# Interface mutations in a nanobody against an anti-sigma factor antagonist

Target, an anti-sigma factor antagonist from a Leptospiraceae bacterium: MKIDRREENGILILKLTGRFTLEQVPIMTEIVDSAIEAGDRFIILNMLNITDISSSGLGKIMGISRSLELRNGRLALAEPSPVVEYVLDLARMLDVFPVYRSEEEAIKSFPPVRRH

Starting nanobody (VHH): DVQLVESGGGLVQPGGSLRLSCAASGDVKHIVRIGWYRQAPGKQRELVATINIDGSTNYADSVKGRFTISRDNAKNTVYLQMNSLRPEDTAVYYCNAIDLADWFDYKGYWGQGTLVTVSS

The site has two parts. Target residues Thr51 to Ser55 include a strand that offers backbone hydrogen bonds to the binder's CDR3, with the acidic Asp52 along it. Nearby, a target helix presents a largely hydrophobic face of Pro82, Val83, Tyr86, Val87 and Leu90, met by CDR1, CDR3 and framework side chains.

Numbering is sequential along each chain and follows no antibody scheme. All structures and binding effects here are inferred by computation, not measured.

## 1. Tyr106 to Asn

Taken on its own, mutating binder Tyr106 to Asn is predicted to disfavor binding strongly. In CDR3, Tyr106 forms a backbone hydrogen bond with target Ile53 and rests against target Tyr86, Val87 and Leu90. The mutant cannot be placed reliably on the target. Asparagine could offer the same backbone bond, so the likely problem is a small, polar side chain facing a hydrophobic patch.

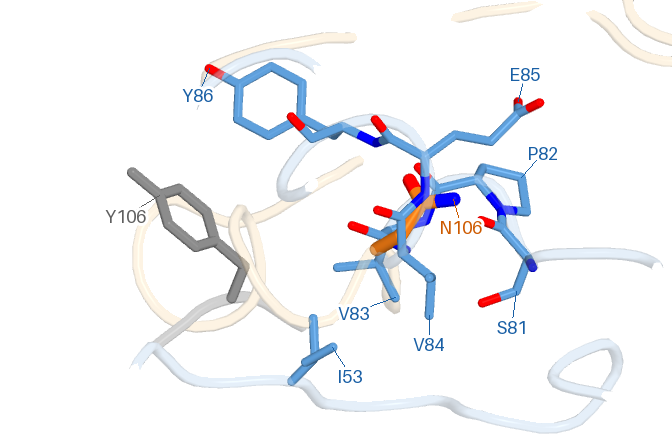
Tyr106 to Asn overlaid on the earlier pose, with the old side chain gray, the new one orange, and target residues including Ile53, Val83 and Tyr86 blue. The close-ups each come from a single predicted structure, whose polar contacts are dashed; the description keeps to bonds found in a majority of the models.

## 2. Val32 to Leu

For the binder carrying Val32 to Leu, predicted association is heavily disfavored relative to the starting design. Val32 in CDR1 lies against target Tyr86, whereas the mutant has no dependable binding geometry. Both side chains are hydrophobic, which suggests that leucine's extra length or different branching fits poorly beside the ring.

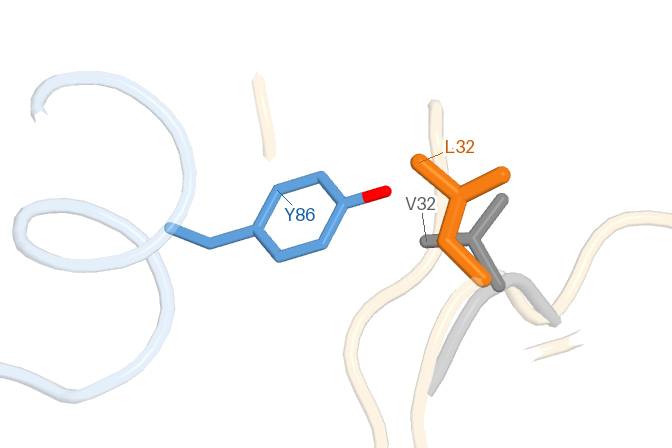
Val32 to Leu overlaid on the earlier pose, beside target Tyr86.

## 3. Arg33 to Trp

Arg33 to Trp in the binder produces much looser computed binding than the starting design. Arg33, also in CDR1, contacts target Tyr86; the mutant's placement is uncertain. A flexible arginine can settle along an aromatic ring, and the broad, rigid indole may not fit the same space.

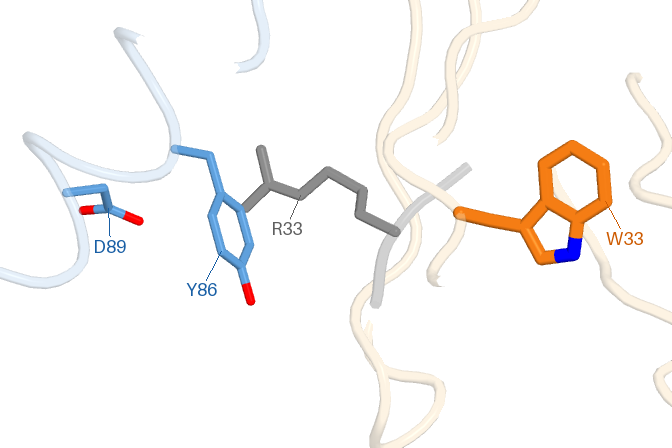
Arg33 to Trp overlaid on the earlier pose, with target Tyr86 and Asp89.

## 4. Asn96 to Met, Asp105 to His and Tyr106 to Leu

For binder Asn96 to Met, Asp105 to His and Tyr106 to Leu together, the predicted outcome is essentially unchanged affinity. Met96 retains the contact with target Pro82. His105 trades the aspartate's contact with target Ser54 for Thr21 and Asp52, hydrogen bonding to the latter. Leu106 keeps the backbone bond and touches target Tyr86 and Val87, but no longer Leu90. Gains and losses may cancel, and the starting design is retained.

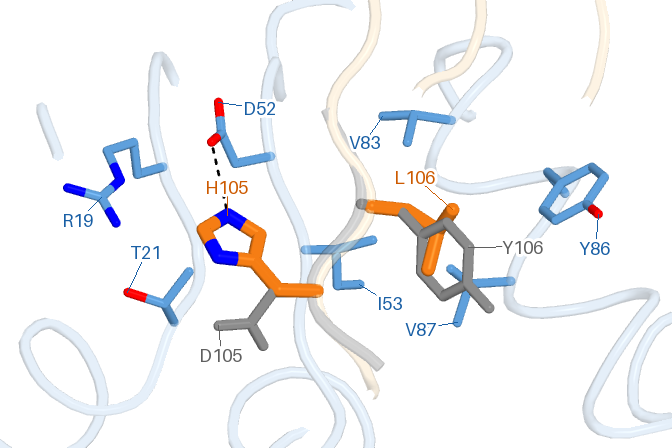
Tyr106 to Leu and Asp105 to His, with target Thr21, Asp52, Tyr86 and Val87.

## 5. Asn52 to Met, Ile98 to Met and Asp105 to Ser

With binder Asn52 to Met, Ile98 to Met and Asp105 to Ser, the interface is expected to become much weaker. Originally, Asn52 in CDR2 grazes target Tyr86, Ile98 sits against target Pro82, Val83 and Tyr86, and Asp105 meets target Ser54. No reliable complex emerges for the mutant. Losing the branched isoleucine against the helix is a plausible cause, but the three effects cannot be separated.

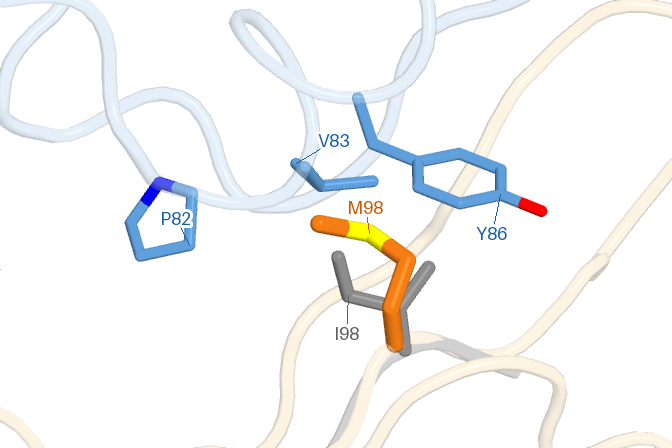
Ile98 to Met overlaid on the earlier pose, with target Pro82, Val83 and Tyr86.

## 6. Gly108 to Ala

By itself, binder Gly108 to Ala appears binding-neutral in the prediction. This CDR3 position keeps its backbone hydrogen bond with target Thr51, and the added methyl reaches target Val83. Binder Arg33 also gains a hydrogen bond to the backbone of target Pro82. There seems to be room for a small side chain, but the added contacts bring no clear benefit and glycine stays.

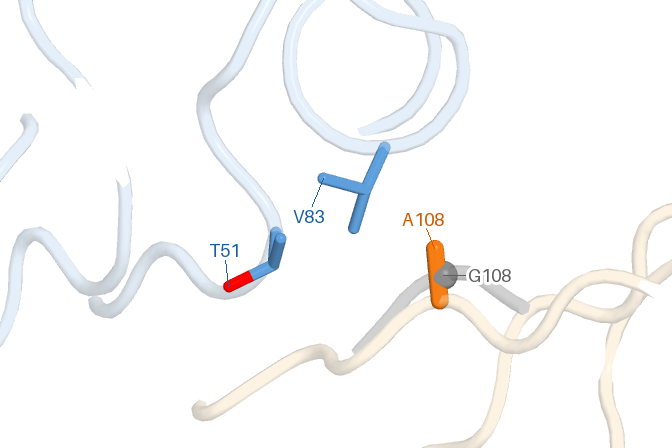
Gly108 to Ala, with target Thr51 and Val83.

## 7. Asn52 to Lys

For the binder carrying Asn52 to Lys, modelled association is favored over the starting design. Asparagine only brushes target Tyr86, while lysine makes glancing contact with both Tyr86 and Asp89 of the target. Attraction between the new positive charge and that aspartate may explain the gain, although no salt bridge appears in this model. Lys52 is carried forward.

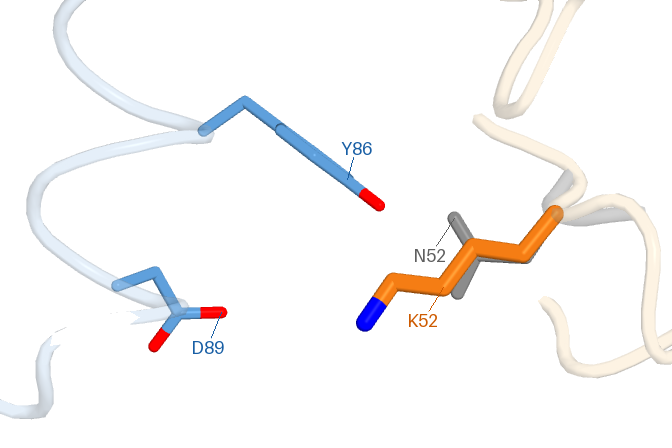
Binder Asn52 to Lys, with target Tyr86 and Asp89.

## 8. Gly108 to Glu

Gly108 to Glu in the binder, compared with the best design so far, produces much looser predicted binding. Glycine pairs its backbone with target Thr51, but the mutant's position is too uncertain to assign contacts. A long, acidic side chain may be hard to accommodate near the target's hydrophobic Val83 and acidic Asp52.

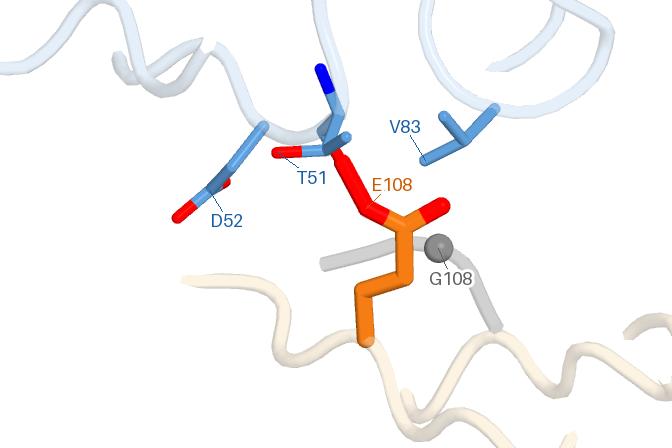
Gly108 to Glu, with target Thr51, Asp52 and Val83.

## 9. Asn96 to Arg

For binder Asn96 to Arg, the prediction is a large loss of affinity. Asn96, at the base of CDR3, touches target Pro82, and the arginine variant finds no well-defined placement. Methionine kept this contact as part of design 4, so arginine's charge or still greater length is a likelier problem than the loss of asparagine.

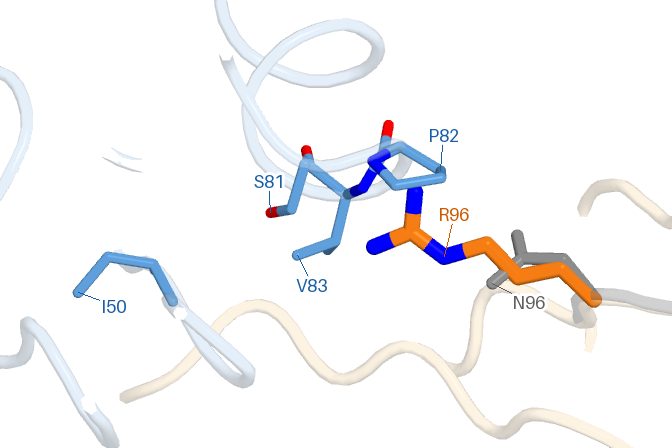
Asn96 to Arg overlaid on the earlier pose, with target Ile50, Ser81, Pro82 and Val83.

## 10. Tyr106 to Phe

With binder Tyr106 to Phe, the interface is expected to be neither appreciably stronger nor weaker. Phenylalanine preserves the backbone bond to target Ile53 and the contacts with target Tyr86, Val87 and Leu90. The hydroxyl therefore seems dispensable, with the hydrophobic ring doing the side chain's work. Design 7 remains the best design so far.

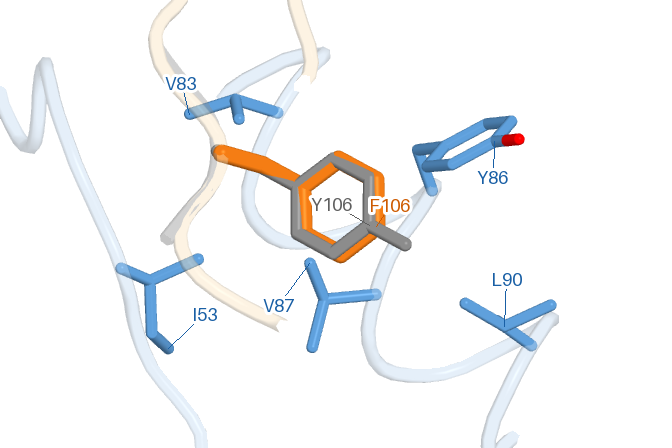
Tyr106 to Phe, with target Ile53, Tyr86, Val87 and Leu90.

## 11. Ala101 to Ile

Taken alone, binder Ala101 to Ile is predicted to favor binding. Alanine at this CDR3 position has no consistent contact with the target, and isoleucine only skims target Asp52. So marginal a contact does not explain the gain; an effect of the branched side chain on loop shape is one possibility. Ile101 joins Lys52 in the best design so far.

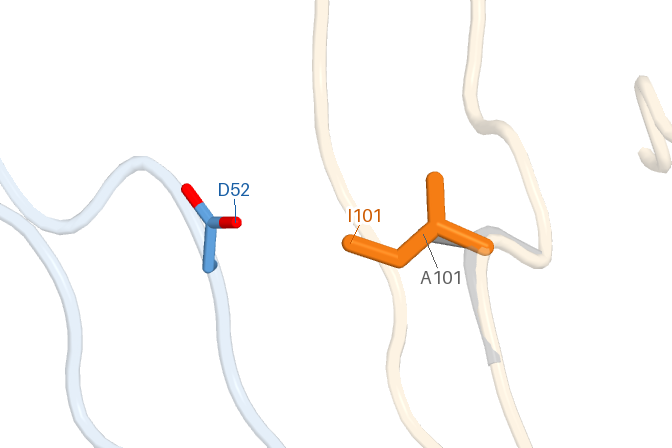
Binder Ala101 to Ile, beside target Asp52.

## 12. Ile98 to Pro, Lys107 to Asn and Gly108 to Pro

For the binder carrying Ile98 to Pro, Lys107 to Asn and Gly108 to Pro, computed association is strongly disfavored relative to the best design so far. Ile98 covers target Pro82, Val83 and Tyr86, Lys107 lies against target Asp52, and Gly108 bonds to target Thr51. The mutant yields no trustworthy arrangement. Proline restricts the backbone and lacks an amide hydrogen, so two could distort CDR3 and its strand pairing, though no single mutation can be blamed.

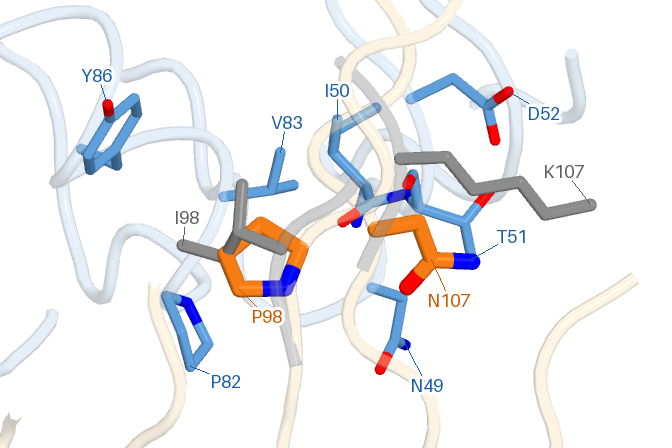
Ile98 to Pro and Lys107 to Asn overlaid on the earlier pose, with target Asp52, Pro82, Val83 and Tyr86.

## 13. Gly108 to Glu with Ile101 present

Gly108 to Glu, now in the binder containing Ile101, gives much looser predicted binding than the best design so far. Here the complex is defined: glutamate keeps glycine's backbone bond with target Thr51, contacts target Thr51 and Val83, and hydrogen bonds to the Val83 backbone. Elsewhere, binder Gln44 loses its hydrogen bond to target Glu79, and binder Asp105 loses both its contact with target Ser54 and its proximity to the like-charged target Asp52. Accommodating glutamate may shift the binder at a cost that outweighs the local gains.

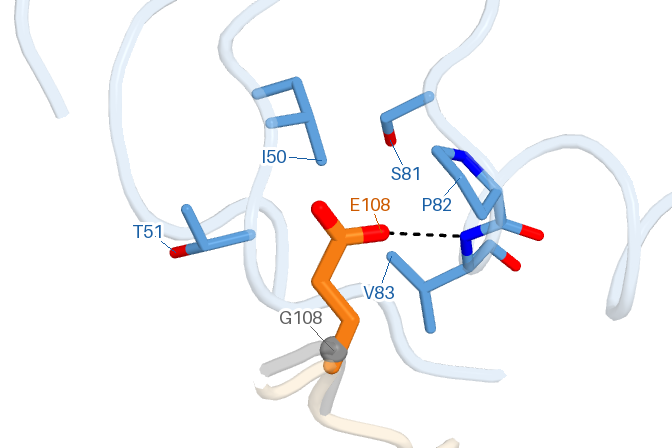
Gly108 to Glu, with target Thr51, Pro82 and Val83.

## 14. Asp105 to His, Tyr106 to Arg and Lys107 to Arg

Binder Asp105 to His, Tyr106 to Arg and Lys107 to Arg together bring a large predicted loss of affinity. His105 replaces a like-charge approach to target Asp52 with a hydrogen bond, and touches target Thr21 instead of Ser54. Arg107 adds a salt bridge to the existing contact with target Asp52, but approaches the positive target Arg19. Arg106 keeps the backbone bond and target Tyr86 and Val87, while losing Leu90. Binder Gln44 gains contact with target Ser102. A charge on the hydrophobic patch is a plausible main cost, though it is not tested alone.

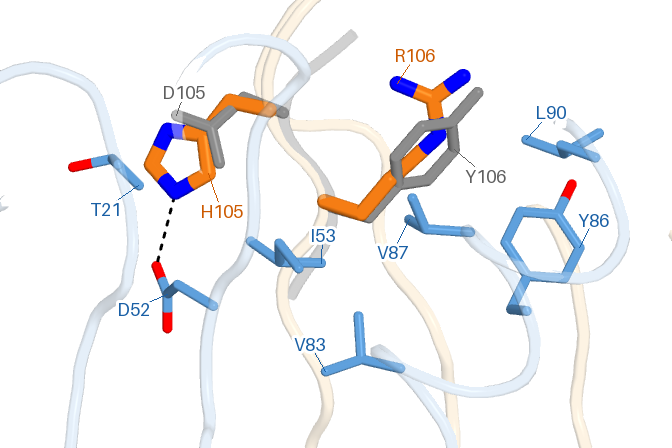
Tyr106 to Arg and Asp105 to His, with target Thr21, Asp52, Tyr86, Val87 and Leu90.

## 15. Ile53 to Ser, Asp105 to His and Tyr106 to Phe

With binder Ile53 to Ser, Asp105 to His and Tyr106 to Phe, the interface is expected to become stronger. Neither residue at CDR2 position 53 engages the target consistently. His105 keeps the contact with target Ser54, adds target Thr21, and hydrogen bonds to target Asp52, where two acids previously lay close. Phe106 retains the tyrosine's contacts. Since phenylalanine alone was neutral, relief of charge repulsion by histidine is a reasonable explanation, but Ser53 or the combination may contribute. All three mutations are carried forward.

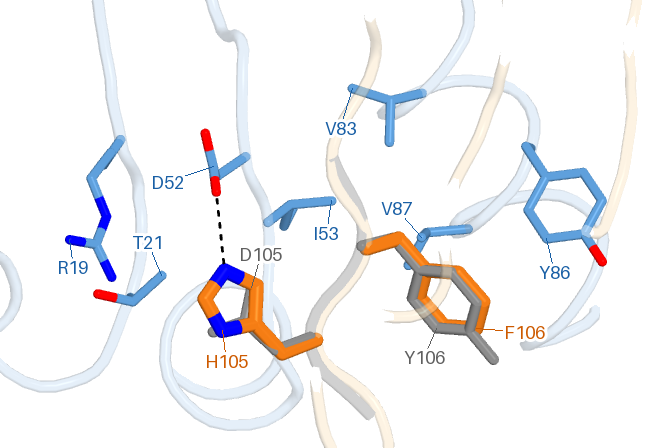
Tyr106 to Phe and Asp105 to His, with target Thr21, Asp52, Tyr86 and Val87.

## 16. Ile98 to Val

On its own, binder Ile98 to Val is computed to be about binding-neutral. Valine is shorter but similarly branched, and preserves the contacts with target Val83 and Tyr86. Binder Arg33 gains a hydrogen bond to the target Pro82 backbone and a salt bridge with target Glu85, while binder Lys52 forms a salt bridge with target Asp89. These additions yield no net advantage, and Ile98 is retained.

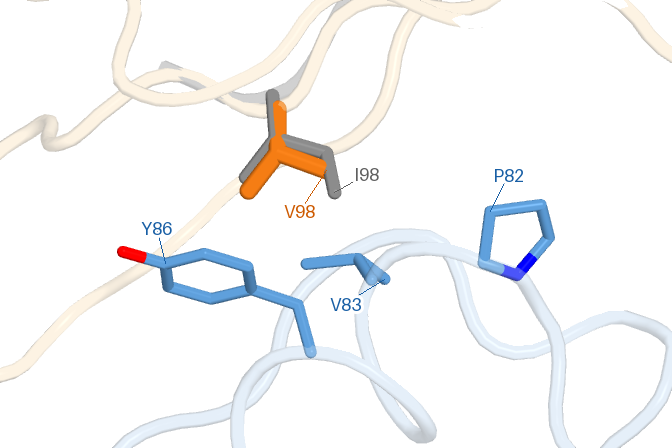
Ile98 to Val, with target Pro82, Val83 and Tyr86.

## 17. Phe104 to Leu, Phe106 to Tyr and Gly108 to Ala

For the binder carrying Phe104 to Leu, Phe106 to Tyr and Gly108 to Ala, predicted association is disfavored relative to the best design so far. In that design, Phe104 forms a backbone bond with target Ser55 and contacts target Ser55, Leu58, Val87 and Leu90. Leucine keeps only the Ser55 interactions. Tyr106 matches phenylalanine's contacts, Ala108 adds target Val83, and binder His105 loses target Ser54. The exchanges at 106 and 108 were individually neutral in earlier backgrounds, which points to lost hydrophobic coverage at 104 without proving it.

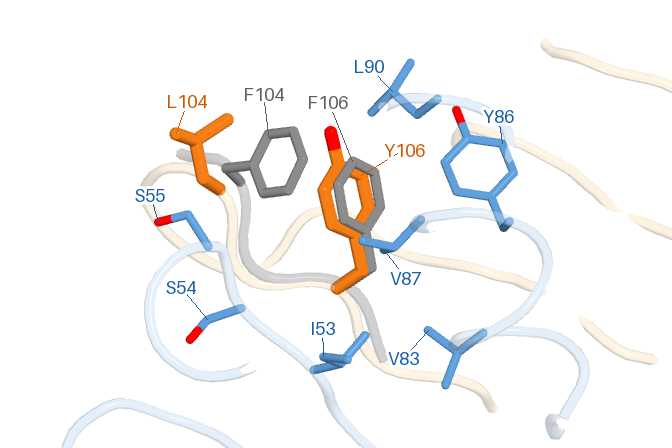
Phe106 to Tyr and Phe104 to Leu, with target Ser55, Tyr86, Val87 and Leu90.

## The resulting design and what the target favors

Design 15 is the best overall, with predicted binding far better than that of the start. It carries Asn52 to Lys, Ile53 to Ser, Ala101 to Ile, Asp105 to His and Tyr106 to Phe, and its interface is modelled with confidence.

Final nanobody: DVQLVESGGGLVQPGGSLRLSCAASGDVKHIVRIGWYRQAPGKQRELVATIKSDGSTNYADSVKGRFTISRDNAKNTVYLQMNSLRPEDTAVYYCNAIDLIDWFHFKGYWGQGTLVTVSS

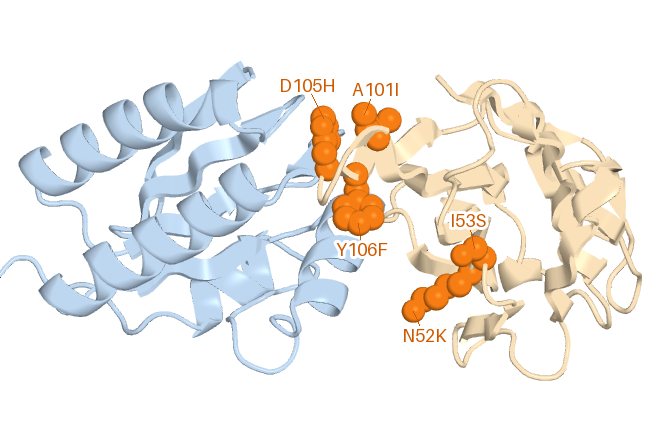
The whole final complex, with the target pale blue, the binder pale orange, and side chains that differ from the start as orange spheres.

The predictions favor a CDR3 whose backbone at 104, 106 and 108 pairs with target Ser55, Ile53 and Thr51, while aromatic side chains at 104 and 106 cover the patch around target Val87 and Leu90. Phenylalanine or tyrosine suits binder position 106, isoleucine or valine suits 98, and glycine or alanine suits 108. Around this core, binder Val32 and Arg33 meet target Tyr86, binder Tyr37, Asn96 and Trp110 meet target Pro82, and binder Gln44 hydrogen bonds to target Glu79 and the Arg101 backbone.

At the margins, the predictions favor binder Lys52 near target Asp89 and, for unclear reasons, binder Ile101. A hydrogen-bonding histidine at binder 105 may suit target Asp52 better than another acid, although the evidence comes only from combined mutations. In the binder, the predictions argue against leucine at 32, tryptophan at 33, arginine at 96, glutamate at 108 and asparagine at 106 and, less directly, against a charge at 106, a smaller residue at 104 and prolines at 98 and 108.